The target is a methylated-DNA--protein-cysteine methyltransferase from Petrotogaceae.

Target sequence: MKTILSTDPGDIVIHIEGEKIVKIEFAKIKTSQIYDDKSKKFYDIIYSFLFGKLERVPITCFDMPGKTHFAKKVYNYLYMTEKGTVISYKELAQKVGNEKAYRVVGNLMKNNPLPIIIPCHRVIKSNGELGNFTPGIEWKEYLLNLEKYSIRR

Starting minibinder sequence: QKIKKAIEILKEAAEFADEDLRKQLEMAIEIFEEGDDNSRELGEFMLKQIKKDYKADRDLIEKAEEALR

The predicted pose of the binder on its target:
């Protein structure tokens, strides 16, 4: 089951299994919004997170990703950060117990199955540059702008 | 020790919490149970954020934070 939230850069595709969001994808093709009666609550939650007052997607809506202990710590830390804040790859690695693992943190951001919910767009380079973002840098810029973070060039 | 006491207080708080708060406290407990300094720091950060989100349930969370000091 899926629902689609259309935005300026494209579509956010929300995949739902049972009562959980299991995957979020970004698509550049803009389509009509599709509401399924069973998926409407998840559409509304993501919409309220992106555009409304919801600070955090409720943990009841998903299972925390991460197949390793380190990965779960990384995703837990990110989930608890606030809108409008950023953290560097090195700082995030340090906060979860292994400063040397900043490259592993980068791979975890690349492979994050639940972007937006686990806000990998808040992870930037130490020098303030945005770094990579798998869906495209324009999505990272868009998400940070929605959170009112001032992107520096 | 201090971490063990804090975990006991958090487990009590989780027993009386609604589902969303309970799951967040359980995630923090799991992190604290790892026992190393970085896991403690992460757990404390999680409690700080949970406390902001659930103002009505702050008393037991604050008790757990005090036990860690």
């Amino acid at each position: 089951m899926k629902t689609i939230l259309s935005t300026d850069p494209g579509d956010i595709v929300i995949h739902i299994e049972g009562e959980k969001i299991v995957k979020i994808e970004f698509a550049k093709i803009k389509t009509s919004q599709i509401y399924d009666d069973k998926s409407k609550k998840f559409y509304d939650i993501i919409y309220s997170f992106l555009f409304g007052k919801l600070e955090r997607v409720p943990i009841t809506c998903f299972d925390m990703p991460g197949k390793t202990h380190f990965a779960k710590k990384v995703y837990n830390y990110l989930y608890m950060t606030e809108k409008g804040t950023v953290i560097s790859y090195k700082e995030l690695a340090q906060k979860v117990g292994n400063e040397k693992a900043y490259r592993v943190v980068g791979n975890l951001m690349k492979n994050n199955p639940l972007p937006i919910i686990i806000p990998c767009h808040r992870v930037i380079k130490s020098n303030g540059e945005l770094g990579n973002f798998t869906p495209g840098i324009e999505w990272k810029e868009y998400l940070l702008n929605l959170e009112k973070y001032s992107i520096r060039r | 020790q201090k971490i063990k006491k804090a975990i006991e207080i958090l487990k009590e708080a989780a027993e009386f919490a609604d589902e969303d708060l309970r799951k967040q406290l359980e995630m923090a407990i799991e992190i604290f149970e790892e026992g190393d300094d970085n896991s403690r720091e992460l757990g404390e950060f999680m409690l700080k954020q949970i406390k902001k989100d659930y103002k009505a349930d702050r008393d037991l969370i604050e008790k757990a934070e005090e036990a860690l000091r």

All structures and outcomes here are computed predictions, and none has been checked by experiment.

## Mutant 1

Will the target be bound less tightly after E19N, F45Y and M46D? Yes, far less tightly, by prediction. In the starting binder, E19 in helix 2 rests on target T60, while in helix 3 F45 meets target Y77, M80 and T81, and M46 meets M80. The mutant has no reliable placement, so its contacts are unknown. A hydroxyl and a charge may suit this largely nonpolar patch poorly, but no single substitution can be blamed.

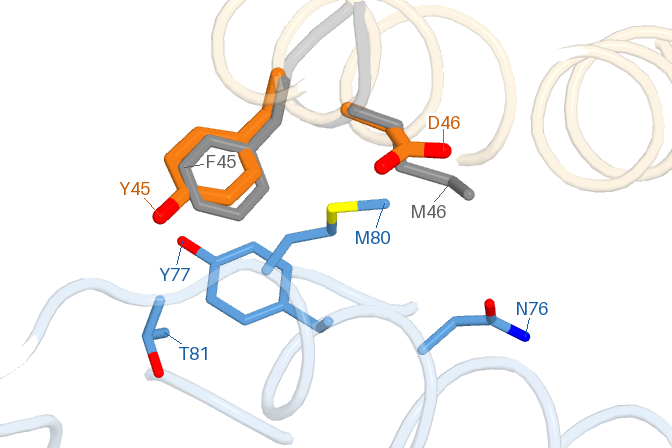
F45Y and M46D, overlaid on the earlier pose, near target N76, Y77, M80 and T81, with old side chains gray, new ones orange and target residues blue. Only one of the repeated predictions is pictured each time, with dashes for its possible hydrogen bonds; the text goes by what most predictions agree on, which may be fewer bonds.

## Mutant 2

True or false: the S39F mutant binds less tightly than the starting design? True, according to the model. Binder S39, in helix 3, hydrogen-bonds to target K73. Phenylalanine cannot make that bond and may be too bulky here, though the mutant's position is too uncertain to tell.

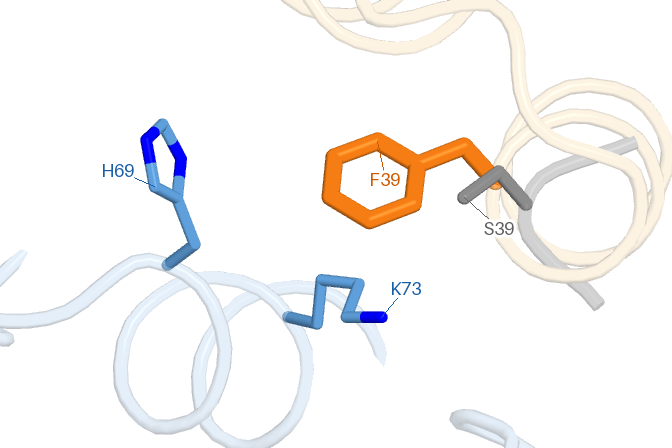
S39F beside target H69 and K73.

## Mutant 3

Does L42I strengthen binding? Yes, predicted binding strengthens. In helix 3, leucine lies against target K73 and Y77, whereas isoleucine lies against K73 and V96. Binder E30 also gains a salt bridge to target K72, I31 reaches K73, and N38 hydrogen-bonds to the K95 backbone. Branching nearer the backbone may let the helices settle more snugly. This mutant becomes the current lead.

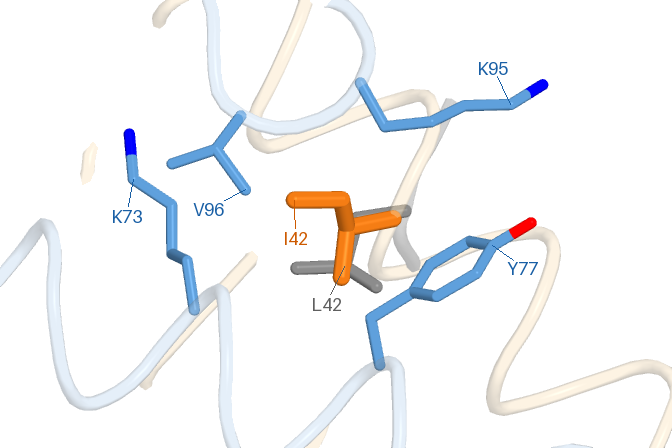
L42I among target K73, Y77, K95 and V96.

## Mutant 4

Can you determine whether binding rises after D20T? It stays about flat in the prediction. Binder D20, in helix 2, hydrogen-bonds to the backbone of target I59, while threonine only grazes K20. The binder shifts: E19 leaves target T60 and K23 leaves K20 and I59, but K23 pairs with target D63, M27 meets K72 and E30 bonds to H69. These changes may cancel out. D20 stays.

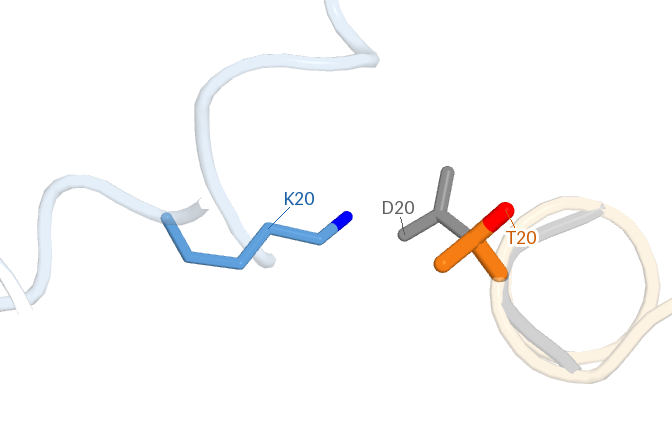
D20T near target K20, with the old binder superposed on the new pose.

## Mutant 5

Quick check on Q49N: gain, loss or wash? A predicted loss. Binder Q49, in helix 3, touches target M80 and hydrogen-bonds to both its backbone and E82. Asparagine keeps the M80 contacts but drops E82, probably because it is one carbon shorter. Q49 stays.

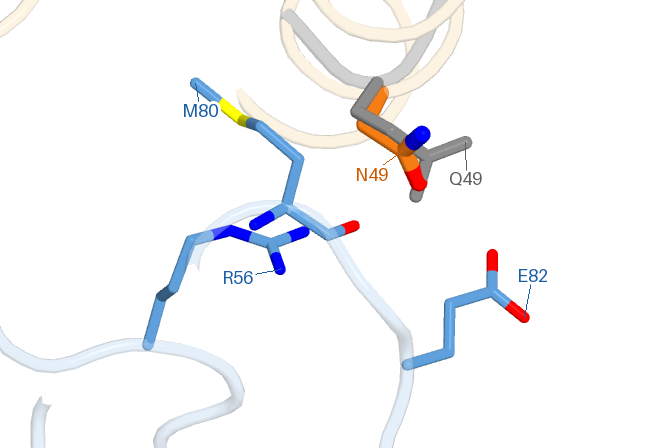
Q49N with target R56, M80 and E82.

## Mutant 6

Will the target be bound less tightly after E34Q, N38S and R58A? No, the model has it bound more tightly. In helix 2, Q34 gives up glutamate's hydrogen bond to target H69 but lies against both H69 and K73. In helix 3, N38 bonds to the target's Q94 and K95 backbone and touches V96 and G97. S38 instead bonds to K73 and the V96 backbone, still touching V96. Binder position 58, in helix 4, has no lasting target contact in either form.

Meanwhile, binder I31 gains target N76, I42 gains Y77, and S39 loses its bond to K73. The credit cannot be divided, and all three substitutions enter the current lead.

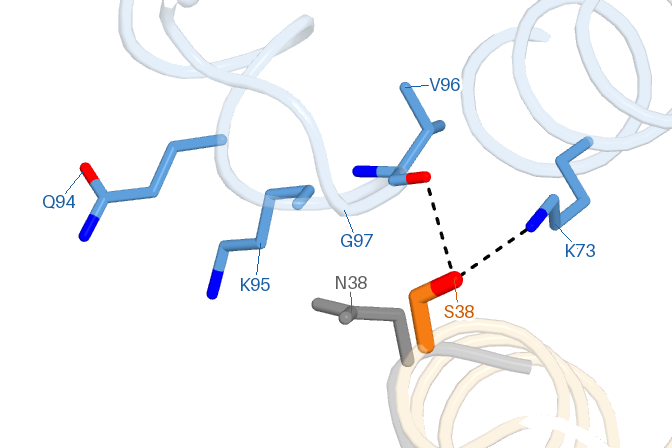
N38S with target K73, Q94, K95, V96 and G97.

## Mutant 7

True or false: the I31L mutant binds less tightly than the current lead? True, its computed binding is weaker. Binder I31, in helix 2, spans target K73 and N76, but leucine holds only K73. Binder M27 also loses target Y79, E30 loses K72 and M46 loses N76. The isomers are equally hydrophobic, so shape is the likely cause. I31 stays.

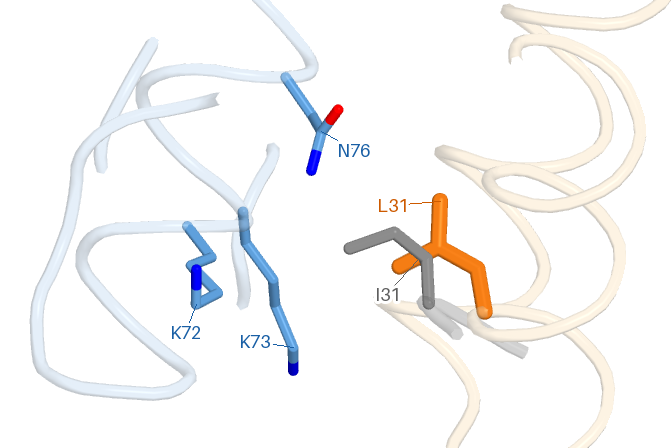
I31L facing target K72, K73 and N76.

## Mutant 8

Does F45M strengthen binding? No, it is predicted to get much weaker. Methionine keeps target Y77 and M80 but misses T81. Binder Q49 loses both hydrogen bonds, and D20 loses its bond to the target's I59 backbone. A rigid, flat ring may brace this region in a way a flexible chain cannot. F45 stays.

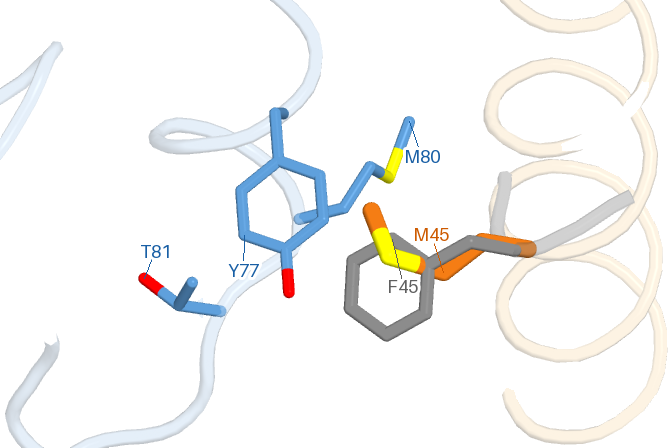
F45M against target Y77, M80 and T81.

## Mutant 9

Does binding rise after K23L? No, modelled binding stays level. Binder K23, in helix 2, leans on target I59 and sits near the like-charged K20. Leucine removes that pairing and touches I59 and T60. The contacts look more favorable and do not explain the lack of gain. K23 stays.

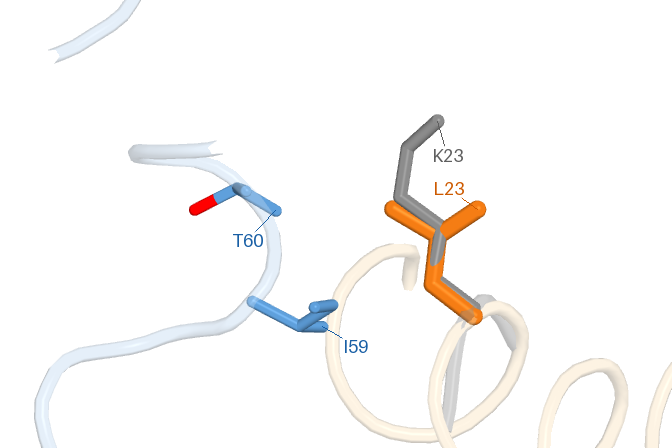
K23L next to target I59 and T60.

## Mutant 10

Is I31F a gain, a loss or a wash? A wash, as computed. Like isoleucine, the ring covers target K73 and N76. Binder M27 trades target I59, M64 and Y79 for N76, and S39 gains a hydrogen bond to H69. A larger side chain seems to fit, at the price of rearranging its neighbors. The current lead keeps I31.

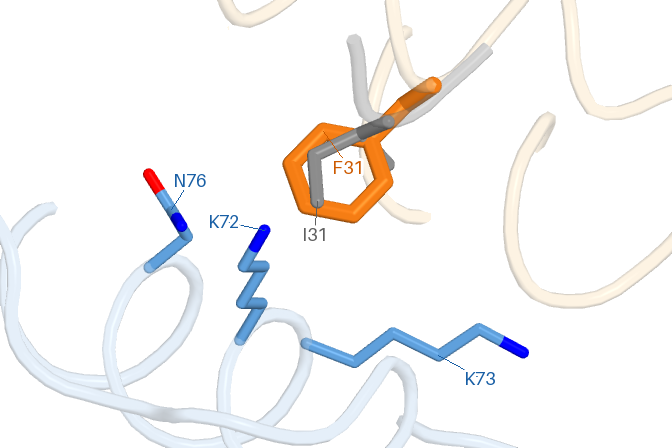
I31F alongside target K72, K73 and N76.

## Mutant 11

Will the target be bound less tightly after Q24N, F45M and M46V? Yes, a large drop is predicted. In helix 2, N24 only brushes target I59, where glutamine rests firmly. M45 again misses T81, and V46 keeps M80 but loses N76. Binder M27 swaps target M64 for N76 and M80, I31 loses K73, and D20 loses its backbone bond. F45M alone causes a large predicted drop, so the other two cannot be judged. None is kept.

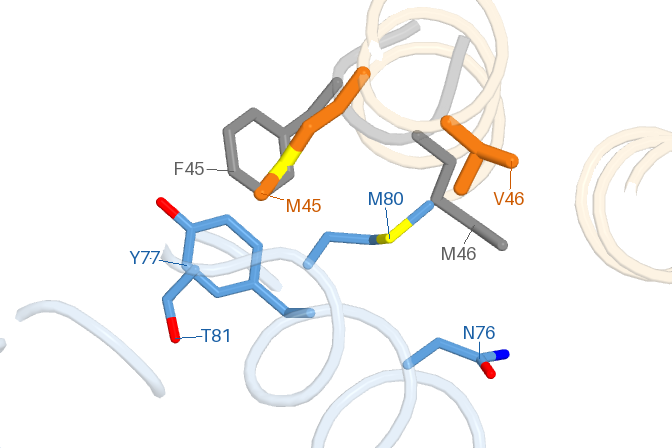
F45M and M46V with target N76, Y77, M80 and T81.

## Mutant 12

True or false: the E19N mutant binds less tightly than the current lead? False, predicted binding is roughly equal. The shorter asparagine scarcely reaches target T60, and the contacts of binder M27 with Y79 and E30 with K72 lapse. This suggests that the first mutant's loss owes more to F45Y, M46D or both. E19 stays.

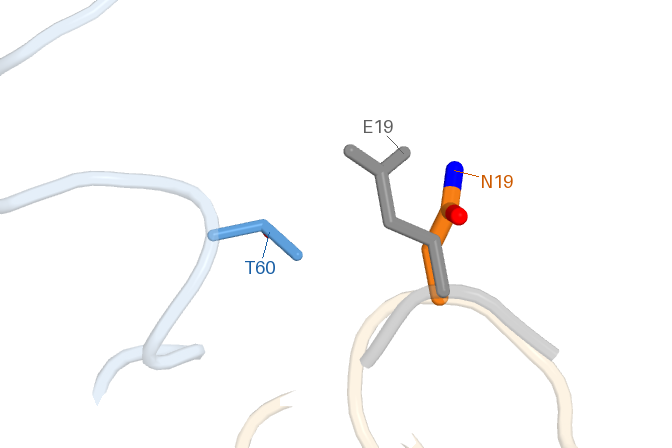
E19N near target T60.

## Mutant 13

Does F45L strengthen binding? No, modelled binding weakens sharply. Of the ring's partners, target Y77, M80 and T81, leucine keeps only Y77. Binder I42 loses Y77, and Q49 loses both hydrogen bonds while coming to rest on target R56. Hydrophobicity alone appears insufficient here, so F45 is retained.

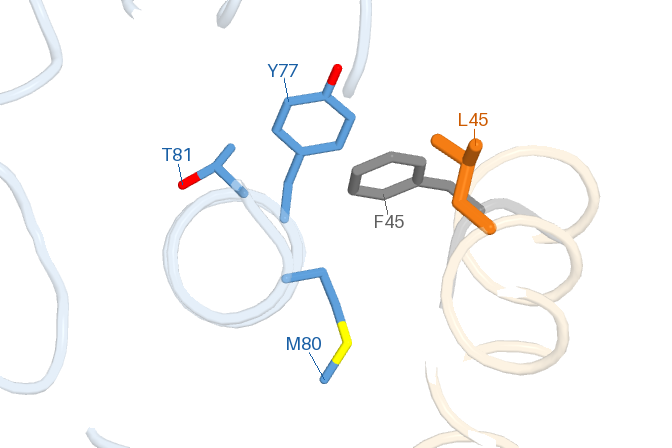
F45L beside target Y77, M80 and T81.

## Mutant 14

Can you tell whether binding rises after E30Q? It is predicted to stay flat. Binder E30, in helix 2, forms a salt bridge with target K72, while neutral glutamine finds no stable partner. The bridge seems to add little, perhaps because water competes for both charges. E30 stays.

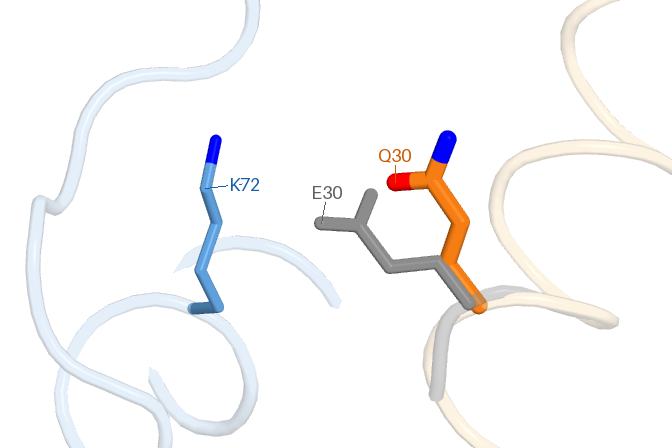
E30Q opposite target K72.

## Mutant 15

Quick check on Q34M: gain, loss or wash? A computed gain. Methionine keeps glutamine's contacts with target H69 and K73 and adds K72. Lysines have long hydrocarbon stems below their charged tips, which likely suit a flexible, nonpolar partner. This mutant becomes the current lead.

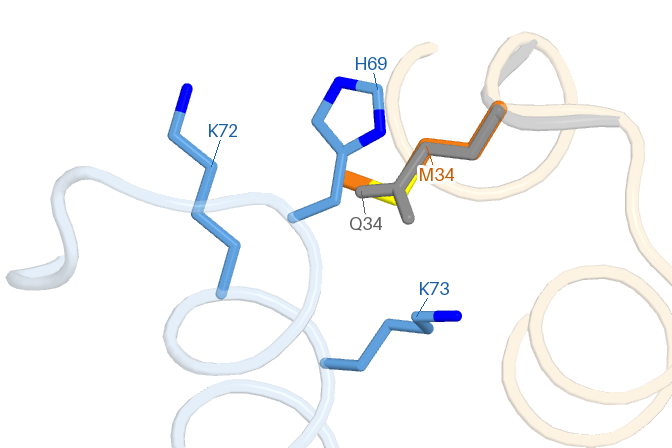
Q34M among target H69, K72 and K73.

## Mutant 16

With M34 in place, will the target be bound less tightly after F45M? Yes, much less tightly in the model. Both side chains now touch target Y77 and M80, yet binder Q49 again loses its hydrogen bonds and meets R56, and I50 loses M80. The ring's value may therefore lie partly in positioning its neighbors. F45 stays.

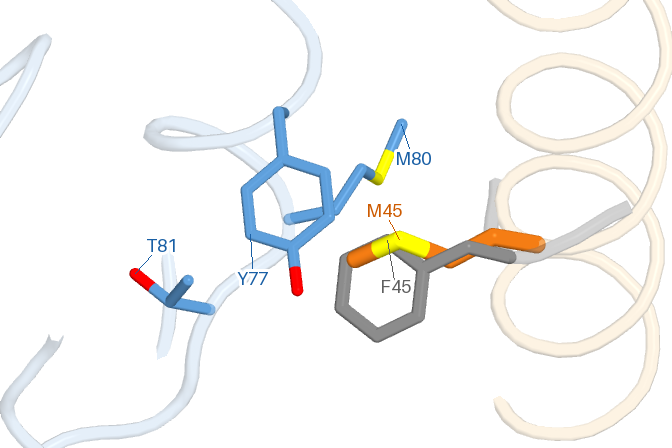
F45M with target Y77, M80 and T81.

## Mutant 17

True or false: the I31L mutant of the M34 design binds less tightly than the current lead? True, and the predicted loss is large. Leucine only skims target K73 and N76, which isoleucine covers, and binder M34 loses K73. Leucine's shape again seems to disturb nearby packing. I31 stays.

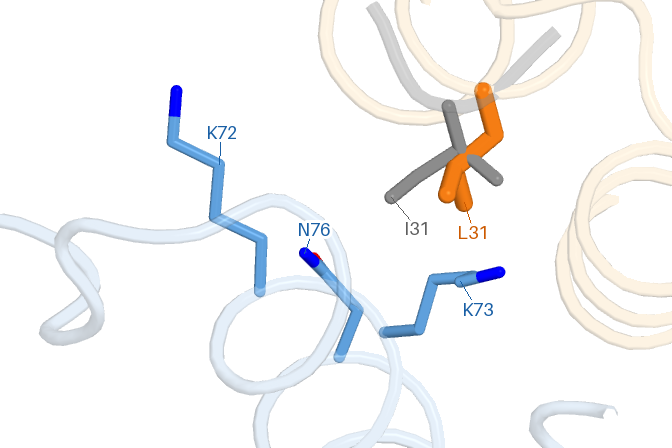
I31L near target K72, K73 and N76.

## What the target wants

The best design is mutant 15, which carries E34M, N38S, L42I and R58A and is predicted to bind far more tightly than the start.

Final sequence: QKIKKAIEILKEAAEFADEDLRKQLEMAIEIFEMGDDSSREIGEFMLKQIKKDYKADADLIEKAEEALR

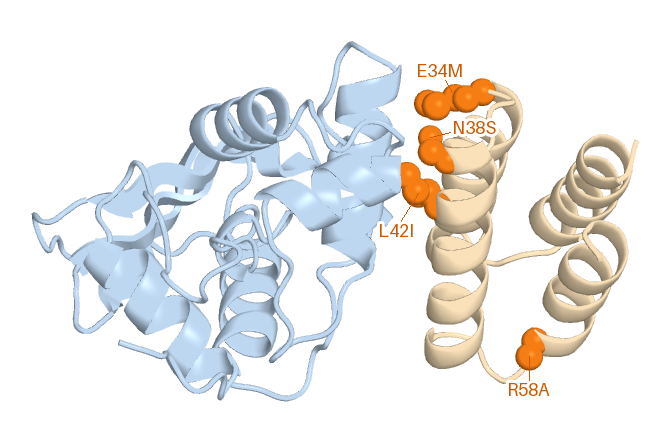
The final complex, with the target pale blue, the binder pale orange and side chains that differ from the start as orange spheres.

The predictions favor a nonpolar face on binder helices 2 and 3. Phenylalanine at 45 covers target Y77 and M80, with M46 and I50 also on M80, and glutamine at 49 has the reach to link the M80 backbone and E82. Around target K73, they favor methionine at 34, isoleucine at 42, and isoleucine at 31, where phenylalanine does about as well. Serine at 38 bonds to K73 and the V96 backbone, though it is never tested alone.

Binder positions 19, 20, 23 and 30 tolerate the substitutions tried. M27's packing on target I59, M64 and Y79 is not probed directly, nor are the salt bridges from binder D36, K52 and D53 to target K73, E82 and R56. The predictions argue against methionine or leucine at 45, leucine at 31, asparagine at 49, phenylalanine at 39, and probably the pairing of F45Y with M46D.